The target is small ribosomal subunit protein uS7.

Target sequence: MPRKVTKKLQRELKPDRKYQSVLVQRLINKSMLDGKKLLAERAVYSALEQAAKKLNSEDPLEVFEKALRNVSPNFEVKSRRVGGANYQIPFPVQGHRQLHYAFSWMVQSARARSGMPYDKRLAAEIVDAYNEAGAAFKKKEDTHKMAEANRAFAHFARG

Starting binder sequence: DEEVEEIVDEVRRGEPDDEETRRMARTVIRDFRREGVSYSTIRELLLRAKRLFGSAKSFLKFMMQ

Co-folded model of the target and the binder:
């Protein structure tokens, strides 16, 4: 969403009602299914409180922000054709694209967990990301390993 | 070309090599040389990839898929 949205629309995103955080509101929006914003909002608030409790923190927002920073990449990989084959080439990313991947990976990884309601799955993913673990952090880590190994690919990056 | 393969082998000292890994490496070398990437840069790529991914095979599979 943010990548295809104008600056004006992004600047008009209202913070969430509880933490007054645009980042929390973005997590709510990313968690929403079938336009059910209130259900997503309740699930996210529950997940933040569960994660903070698990980590013995008095500040659920700080827990979430650290988790988000830990999974925010400095690179993305894109498929590029080189000669006769397709290669996964790292490209630098900054700003809103870093957050786009962090939110996407966190929500996708939470949804891929099984055997519990979404709020518990999201809480577990946030706790893991806070501790530099979990599937979202692994996606960031693998992307960065690819970028470090593939300095040769800077040649193909246009920019 | 053979210099890059020999350098790769020297750096991979102590690790068993297989035909599939060598074929993927030759493909990468050929493709990247055609794009103007130096042999030394390709060698560094393969060495760092082995260190970071645990094996050249794992890296090459990830990169080429």
């Amino acid at each position: 969403m943010p990548r295809k949205v104008t600056k004006k629309l992004q600047r008009e995103l209202k913070p969430d009602r509880k933490y007054q955080s645009v980042l929390v509101q973005r997590l709510i929006n990313k968690s929403m299914l079938d336009g059910k914003k209130l259900l997503a909002e309740r699930a996210v608030y529950s997940a933040l409180e569960q994660a903070a409790k698990k980590l013995n923190s008095e500040d659920p927002l700080e827990v979430f922000e650290k988790a988000l920073r830990n999974v925010s990449p400095n690179f993305e990989v894109k498929s590029r054709r080189v000669g006769g084959a397709n290669y996964q080439i790292p490209f630098p990313v900054q700003g809103h694209r870093q957050l786009h991947y962090a939110f996407s990976w966190m929500v996708q990884s939470a949804r891929a967990r099984s055997g519990m309601p979404y709020d518990k799955r999201l809480a577990a993913e946030i706790v893991d990301a806070y501790n530099e673990a979990g599937a979202a952090f692994k996606k960031k880590e693998d992307t960065h390993k690819m970028a470090e190994a593939n300095r040769a690919f800077a040649h193909f990056a246009r920019g | 070309d053979e210099e890059v393969e020999e350098i790769v082998d020297e750096v991979r000292r102590g690790e068993p090599d297989d035909e599939e890994t060598r074929r993927m490496a030759r493909t990468v070398i050929r493709d990247f040389r055609r794009e103007g990437v130096s042999y030394s840069t390709i060698r560094e790529l393969l060495l760092r990839a082995k260190r970071l991914f645990g094996s050249a095979k794992s890296f090459l599979k990830f990169m080429m898929q």

All structures and binding outcomes here are computed, and none of the binders has been made or assayed.

The first mutant, F32M in the binder's second helix, is predicted to bind worse than the starting design. Phe32 lies against the target's Val82, Tyr87 and Phe153, whereas the methionine version cannot be placed reliably. A flexible chain may be a poor substitute for a flat ring among these aromatic neighbours.

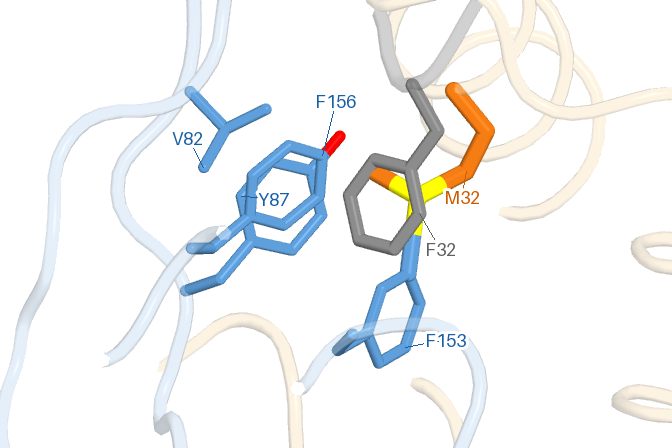
F32M beside target Val82, Tyr87, Phe153 and Phe156, with the old side chain gray, the new one orange and target residues blue. In every panel, a dashed line is a polar contact in that particular model; the description keeps to bonds found in a majority of the models.

With D31E, also in helix 2, computed binding goes down. Asp31 touches target Val82, Gly83 and Tyr87 and hydrogen-bonds to the tyrosine. Glutamate keeps the charge but leaves the binding mode uncertain, suggesting that side-chain length matters beside this target loop.

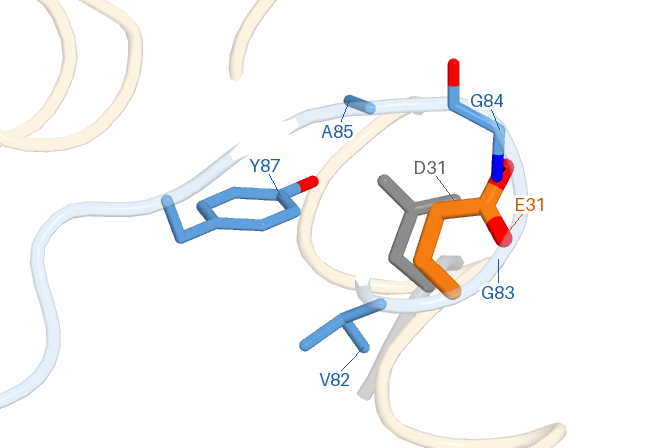
D31E with target Val82, Gly83, Gly84, Ala85 and Tyr87.

M63Q, in helix 4, is predicted to be harmless but brings no gain, so the starting design remains the incumbent. Met63 rests on target Tyr87 and Met146, and its backbone hydrogen-bonds to that of Gln88. Glutamine trades these contacts for hydrogen bonding with target Asn86. Binder Asp31 loses its bond to Tyr87 but reaches target Gly84 and Ala85, so gains and losses may cancel.

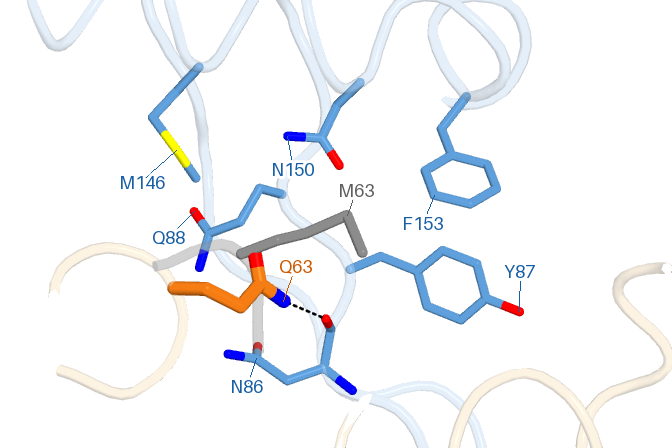
M63Q with target Asn86, Tyr87, Gln88 and Met146.

The helix 3 substitution F53W leaves computed binding about the same and is not kept. Tryptophan meets target Lys145 and Met146 just as phenylalanine does, so this site appears to have room for a larger ring without rewarding it.

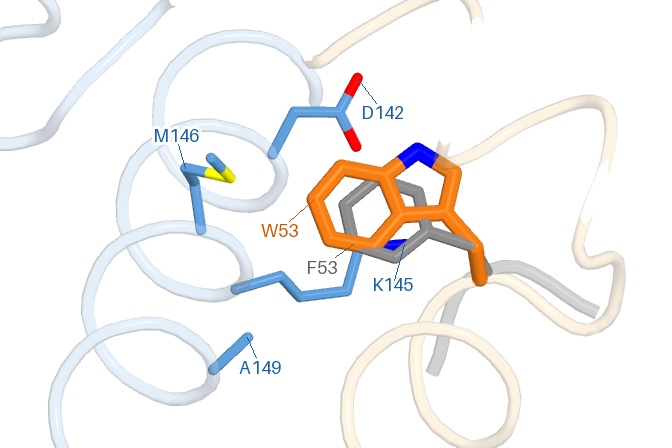
F53W with target Asp142, Lys145, Met146 and Ala149.

F59N, in helix 4, gives a poorer predicted binder. Phe59 sits against target Met146, and with asparagine no dependable complex emerges. A small polar amide probably cannot cover the methionine as the ring does.

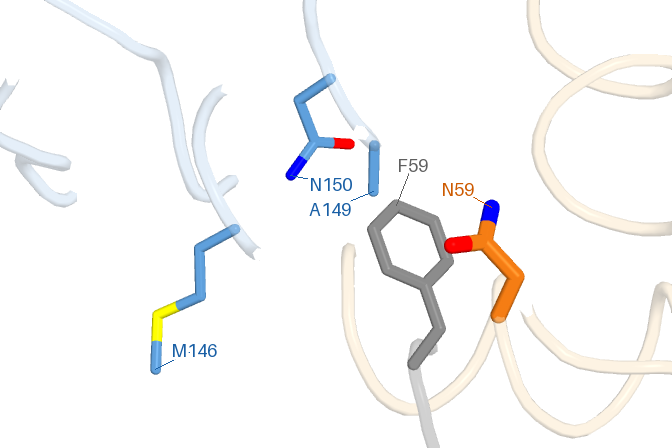
F59N with target Met146, Ala149 and Asn150.

The charge reversal E35K in helix 2 is predicted to be harmful. Glu35 only grazes target Val82 and Phe156, yet the lysine mutant has no well-defined position on the target. Such faint contacts do not explain the loss.

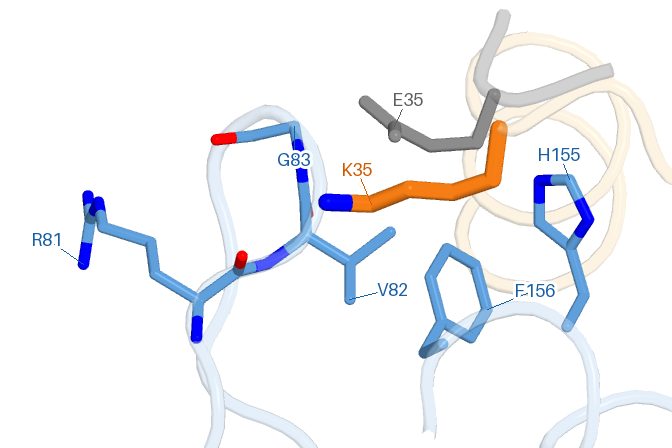
E35K laid onto the earlier design's pose, near target Arg81, Val82 and Phe156.

With T41E in helix 3, the modelled interface improves, and this mutant becomes the incumbent. Thr41 touches target Ala152, while the glutamate finds no lasting partner on the target. The contacts do not account for the gain, although glutamate's greater preference for helices could help the binder's own fold.

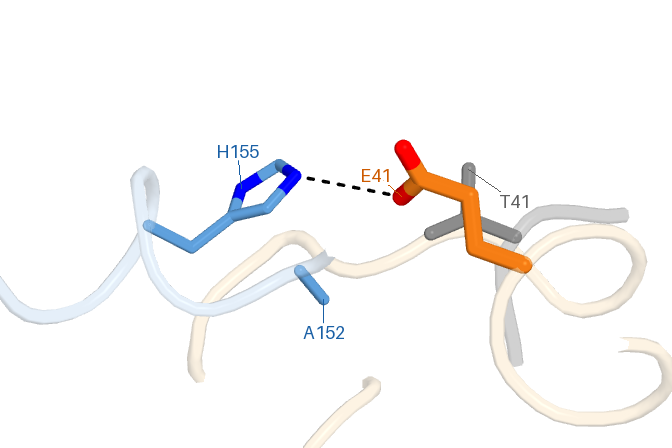
T41E with target Ala152 and His155.

On this background, M63Y is predicted to bind far worse. Met63 offers packing with target Tyr87 and Met146 and a backbone bond to Gln88, but the tyrosine mutant cannot be positioned with confidence. Since glutamine is tolerated, polarity alone is an unlikely cause; a rigid ring tipped with a hydroxyl may be hard to accommodate.

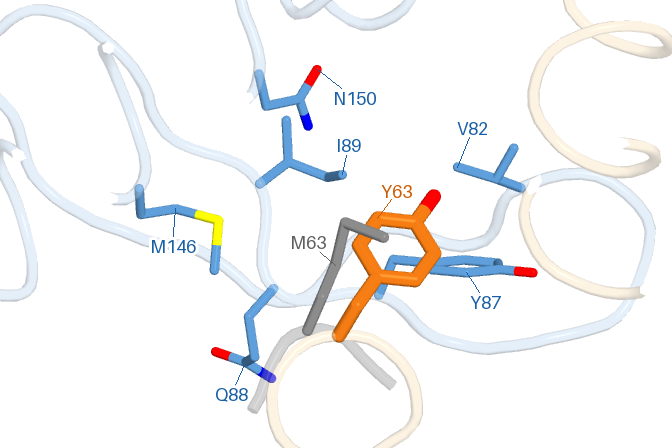
M63Y laid onto the earlier design's pose, near target Tyr87, Gln88, Ile89 and Met146.

F53R sends computed binding sharply down. It replaces the ring lying on target Lys145 and Met146 with a positively charged chain, and the arrangement of the complex becomes uncertain. Lost hydrophobic cover and repulsion from the lysine are both plausible reasons.

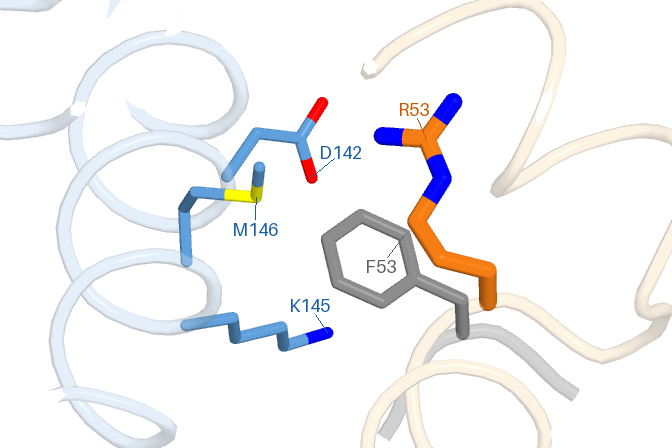
F53R with target Asp142, Lys145 and Met146.

Under F32W, the modelled interface deteriorates. In the incumbent, Phe32 contacts target Val82, Tyr87 and Phe156. Tryptophan keeps Tyr87 and reaches Phe153 but leaves the others, and binder Phe59 parts from target Ala149. Aromatic character alone seems insufficient here, perhaps because the larger ring shifts the surrounding packing.

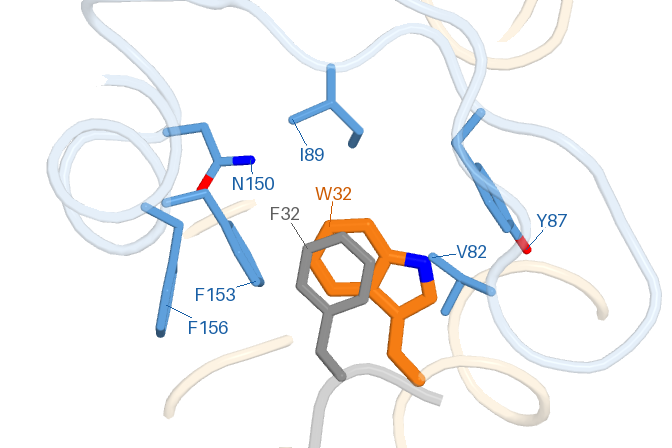
F32W with target Val82, Tyr87, Phe153 and Phe156.

A mutant combining F32I, L45S and F59W, across helices 2, 3 and 4, is a poorer predicted binder. Ile32 touches only target Phe153, Ser45 gives up the leucine's contact with target Asn150, and Trp59 hydrogen-bonds to that asparagine instead of covering Met146 and Ala149. Binder Asp31 also slips from target Val82 and Gly83. New contacts from binder Met63 to Asn150 and Phe153 apparently do not compensate, though no single substitution can be blamed.

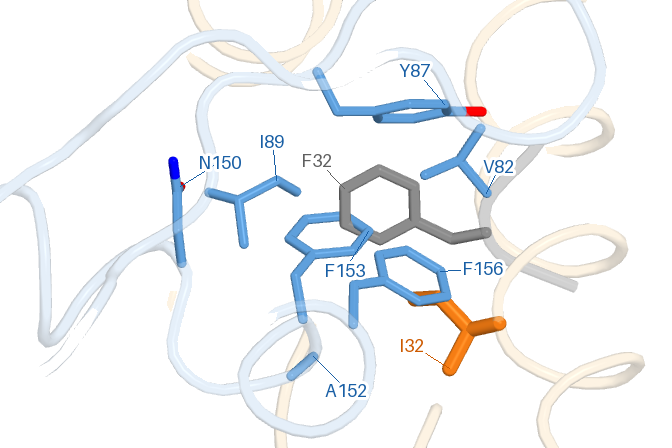
F32I with target Val82, Tyr87, Phe153 and Phe156.

F53T is predicted to bind worse than the incumbent. Threonine still touches target Met146 but no longer Lys145, and along the same binder helix Leu45 and Arg48 lose their packing on target Asn150 and Ala149, respectively. Arg48 gains a salt bridge to target Glu148 and binder Phe62 reaches target Val77, but these seem not to make up for the missing ring.

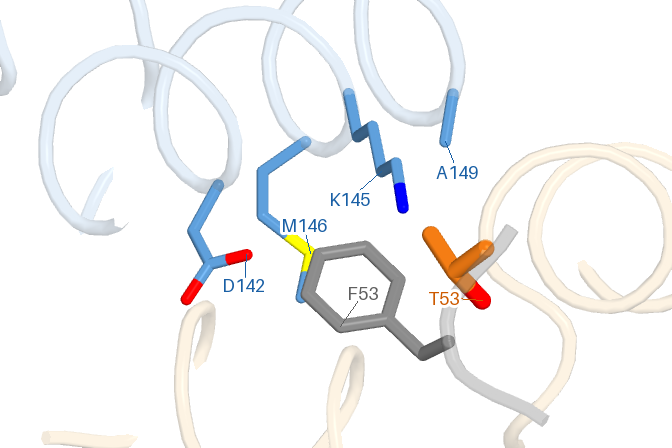
F53T with target Asp142, Lys145, Met146 and Ala149.

F32L is predicted to be very harmful. With leucine in place of the ring that meets target Val82, Tyr87 and Phe156, no reliable binding mode is found. Taken with the methionine and tryptophan mutants, this suggests that the site depends on phenylalanine's shape as well as its hydrophobicity.

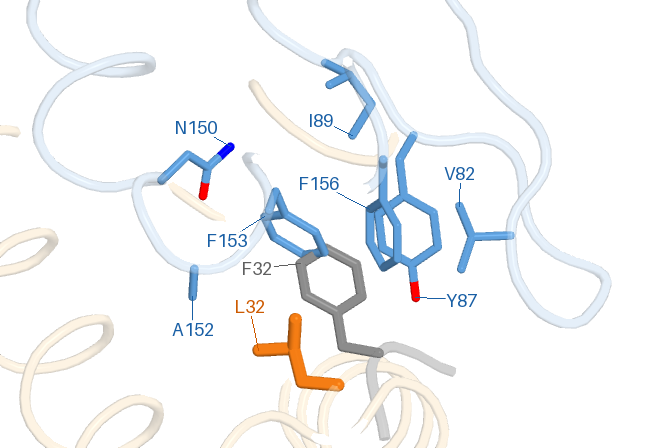
F32L with target Val82, Tyr87, Phe153 and Phe156.

With A49G in helix 3, computed binding goes up, and the substitution joins T41E in the incumbent. Alanine and glycine both merely brush target Ala149, but binder Leu45 now settles against that residue and binder Asp31 reaches target Gly84. Glycine usually costs helix stability, yet removing the methyl group may let its neighbours sit closer to the target.

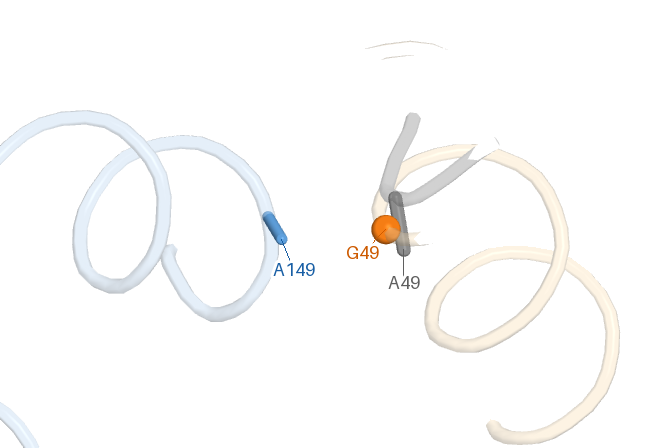
A49G with target Ala149.

D31R makes a much poorer predicted binder. The incumbent's Asp31 nestles against target Val82, Gly83, Gly84 and Tyr87, hydrogen-bonding to the Gly84 backbone and to the tyrosine. The arginine mutant has no trustworthy placement, probably because a long, positive hydrogen-bond donor cannot stand in for a short acceptor.

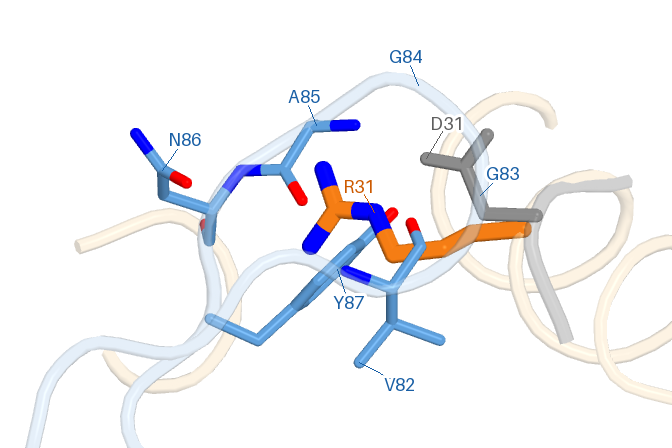
D31R laid onto the earlier design's pose, near target Val82, Gly83, Gly84 and Tyr87.

When R34K, L45F and M63F are introduced together in helices 2, 3 and 4, the modelled interface improves greatly, and all are carried forward. Where Leu45 touches target Ala149 and Asn150, Phe45 spans Met146, Ala149 and Phe153. Phe63 preserves the methionine's contacts and backbone bond, adds packing against target Gln88, and lacks the hydroxyl of the earlier tyrosine. Binder Phe62 also gains target Val77. Lys34 has no persistent contact where arginine skims target Gly83 and Gly84, and binder Asp31 and Glu35 lose some contact with that loop. Fuller packing by the new rings is a likely source of the gain, but the individual contributions are not separated.

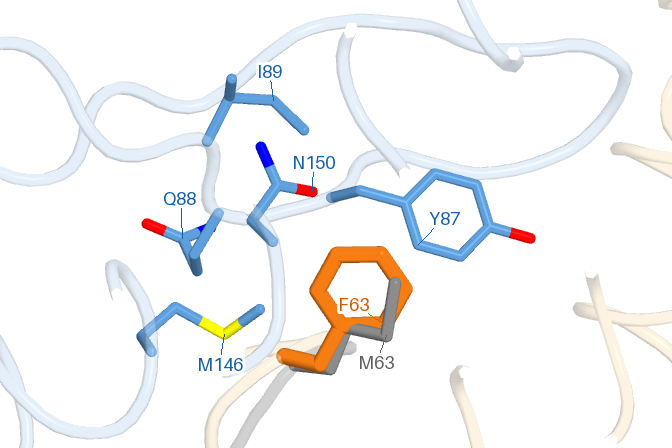
M63F with target Tyr87, Gln88, Ile89 and Met146.

Against the new incumbent, F53L is predicted to bind far worse. Phe53 covers target Asp142, Lys145 and Met146, while leucine reaches only Lys145. Binder Phe45 also loses target Met146, and binder Phe62 loses target Val77, so a broad ring at position 53 may support packing beyond its own site.

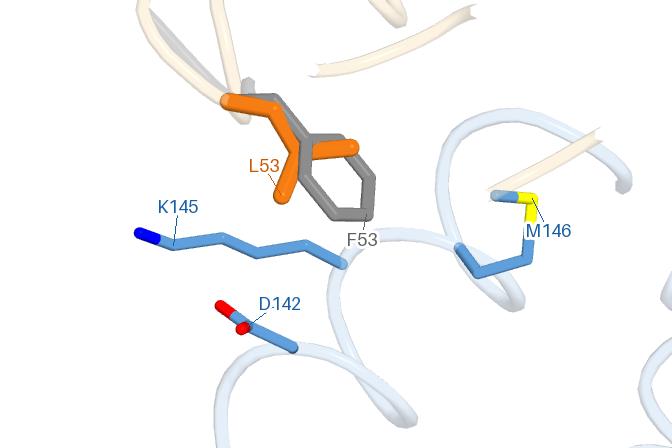
F53L with target Asp142, Lys145 and Met146.

With D31L, computed binding goes down steeply. Leucine still touches target Val82 and Tyr87, but its side chain cannot form aspartate's hydrogen bonds to Gly84 and Tyr87. Binder Val28 and Phe32 both come away from Tyr87, suggesting that those bonds help hold helix 2 in place.

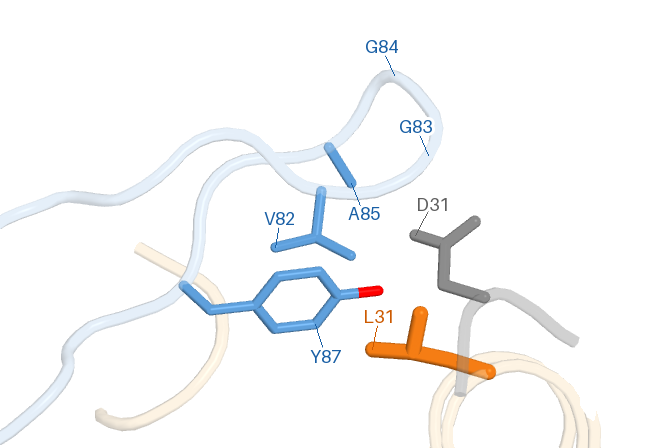
D31L with target Val82, Gly83, Gly84 and Tyr87.

The combination of V37I and Q65Y in binder loops with F45Y in helix 3 is predicted to be harmful. Ile37 keeps target Phe153 and adds His155, while Tyr45 leaves target Met146 and hydrogen-bonds to Asn150. Tyr65 only grazes target Gln88, against which the glutamine rests. Binder Glu41 and Phe62 gain contacts, but Leu52 and Phe63 lose their packing on target Lys145 and Gln88, respectively. The lost packing may outweigh the additions, though the effect cannot be assigned to one substitution.

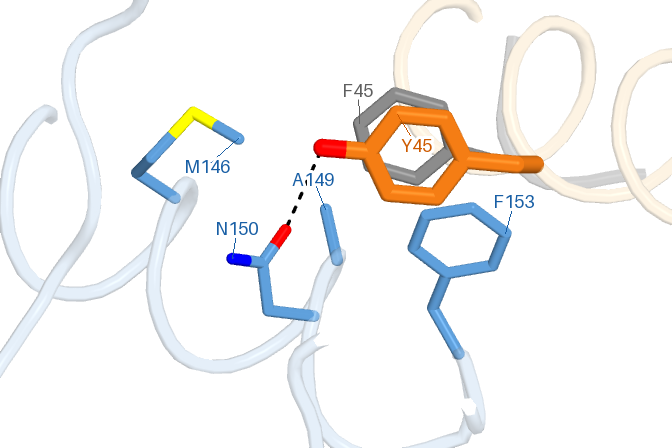
F45Y with target Met146, Ala149, Asn150 and Phe153.

The best design overall carries R34K, T41E, L45F, A49G and M63F. It is a far better predicted binder than the starting design, and its interface is modelled with confidence.

Final binder sequence: DEEVEEIVDEVRRGEPDDEETRRMARTVIRDFRKEGVSYSEIREFLLRGKRLFGSAKSFLKFFMQ

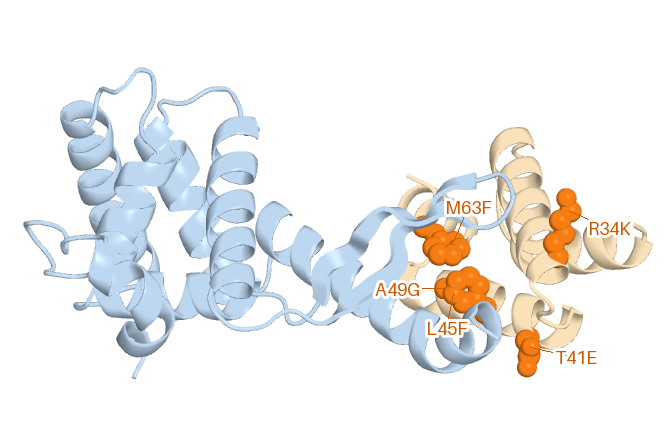
The whole final complex, with the target pale blue, the binder pale orange and side chains that differ from the start as orange spheres.

For this target, the predictions favor a binder that pairs a short polar anchor with a broad aromatic surface. The anchor is Asp31, hydrogen-bonded to target Tyr87 and the Gly84 backbone; longer, positive and nonpolar replacements all fare worse. Beside it, position 32 favors phenylalanine over methionine, leucine or tryptophan for the patch formed by target Val82, Tyr87 and Phe153.

Binder phenylalanines 45, 53, 59, 62 and 63 gather around target Met146, with position 63 also pairing its backbone with target Gln88. Position 53 favors a large ring, either phenylalanine or tryptophan, over leucine, threonine or arginine, and position 59 favors phenylalanine over asparagine. Phe45 and Phe63 are supported only as part of a combined change, while Glu41 and Gly49 are predicted to help with little direct contact. The predictions argue against tyrosine at 63, lysine at 35 and, less certainly, serine or tyrosine at 45. Mutants that give up packing on the target's Lys145 or Met146 while gaining a hydrogen bond or salt bridge show no predicted benefit.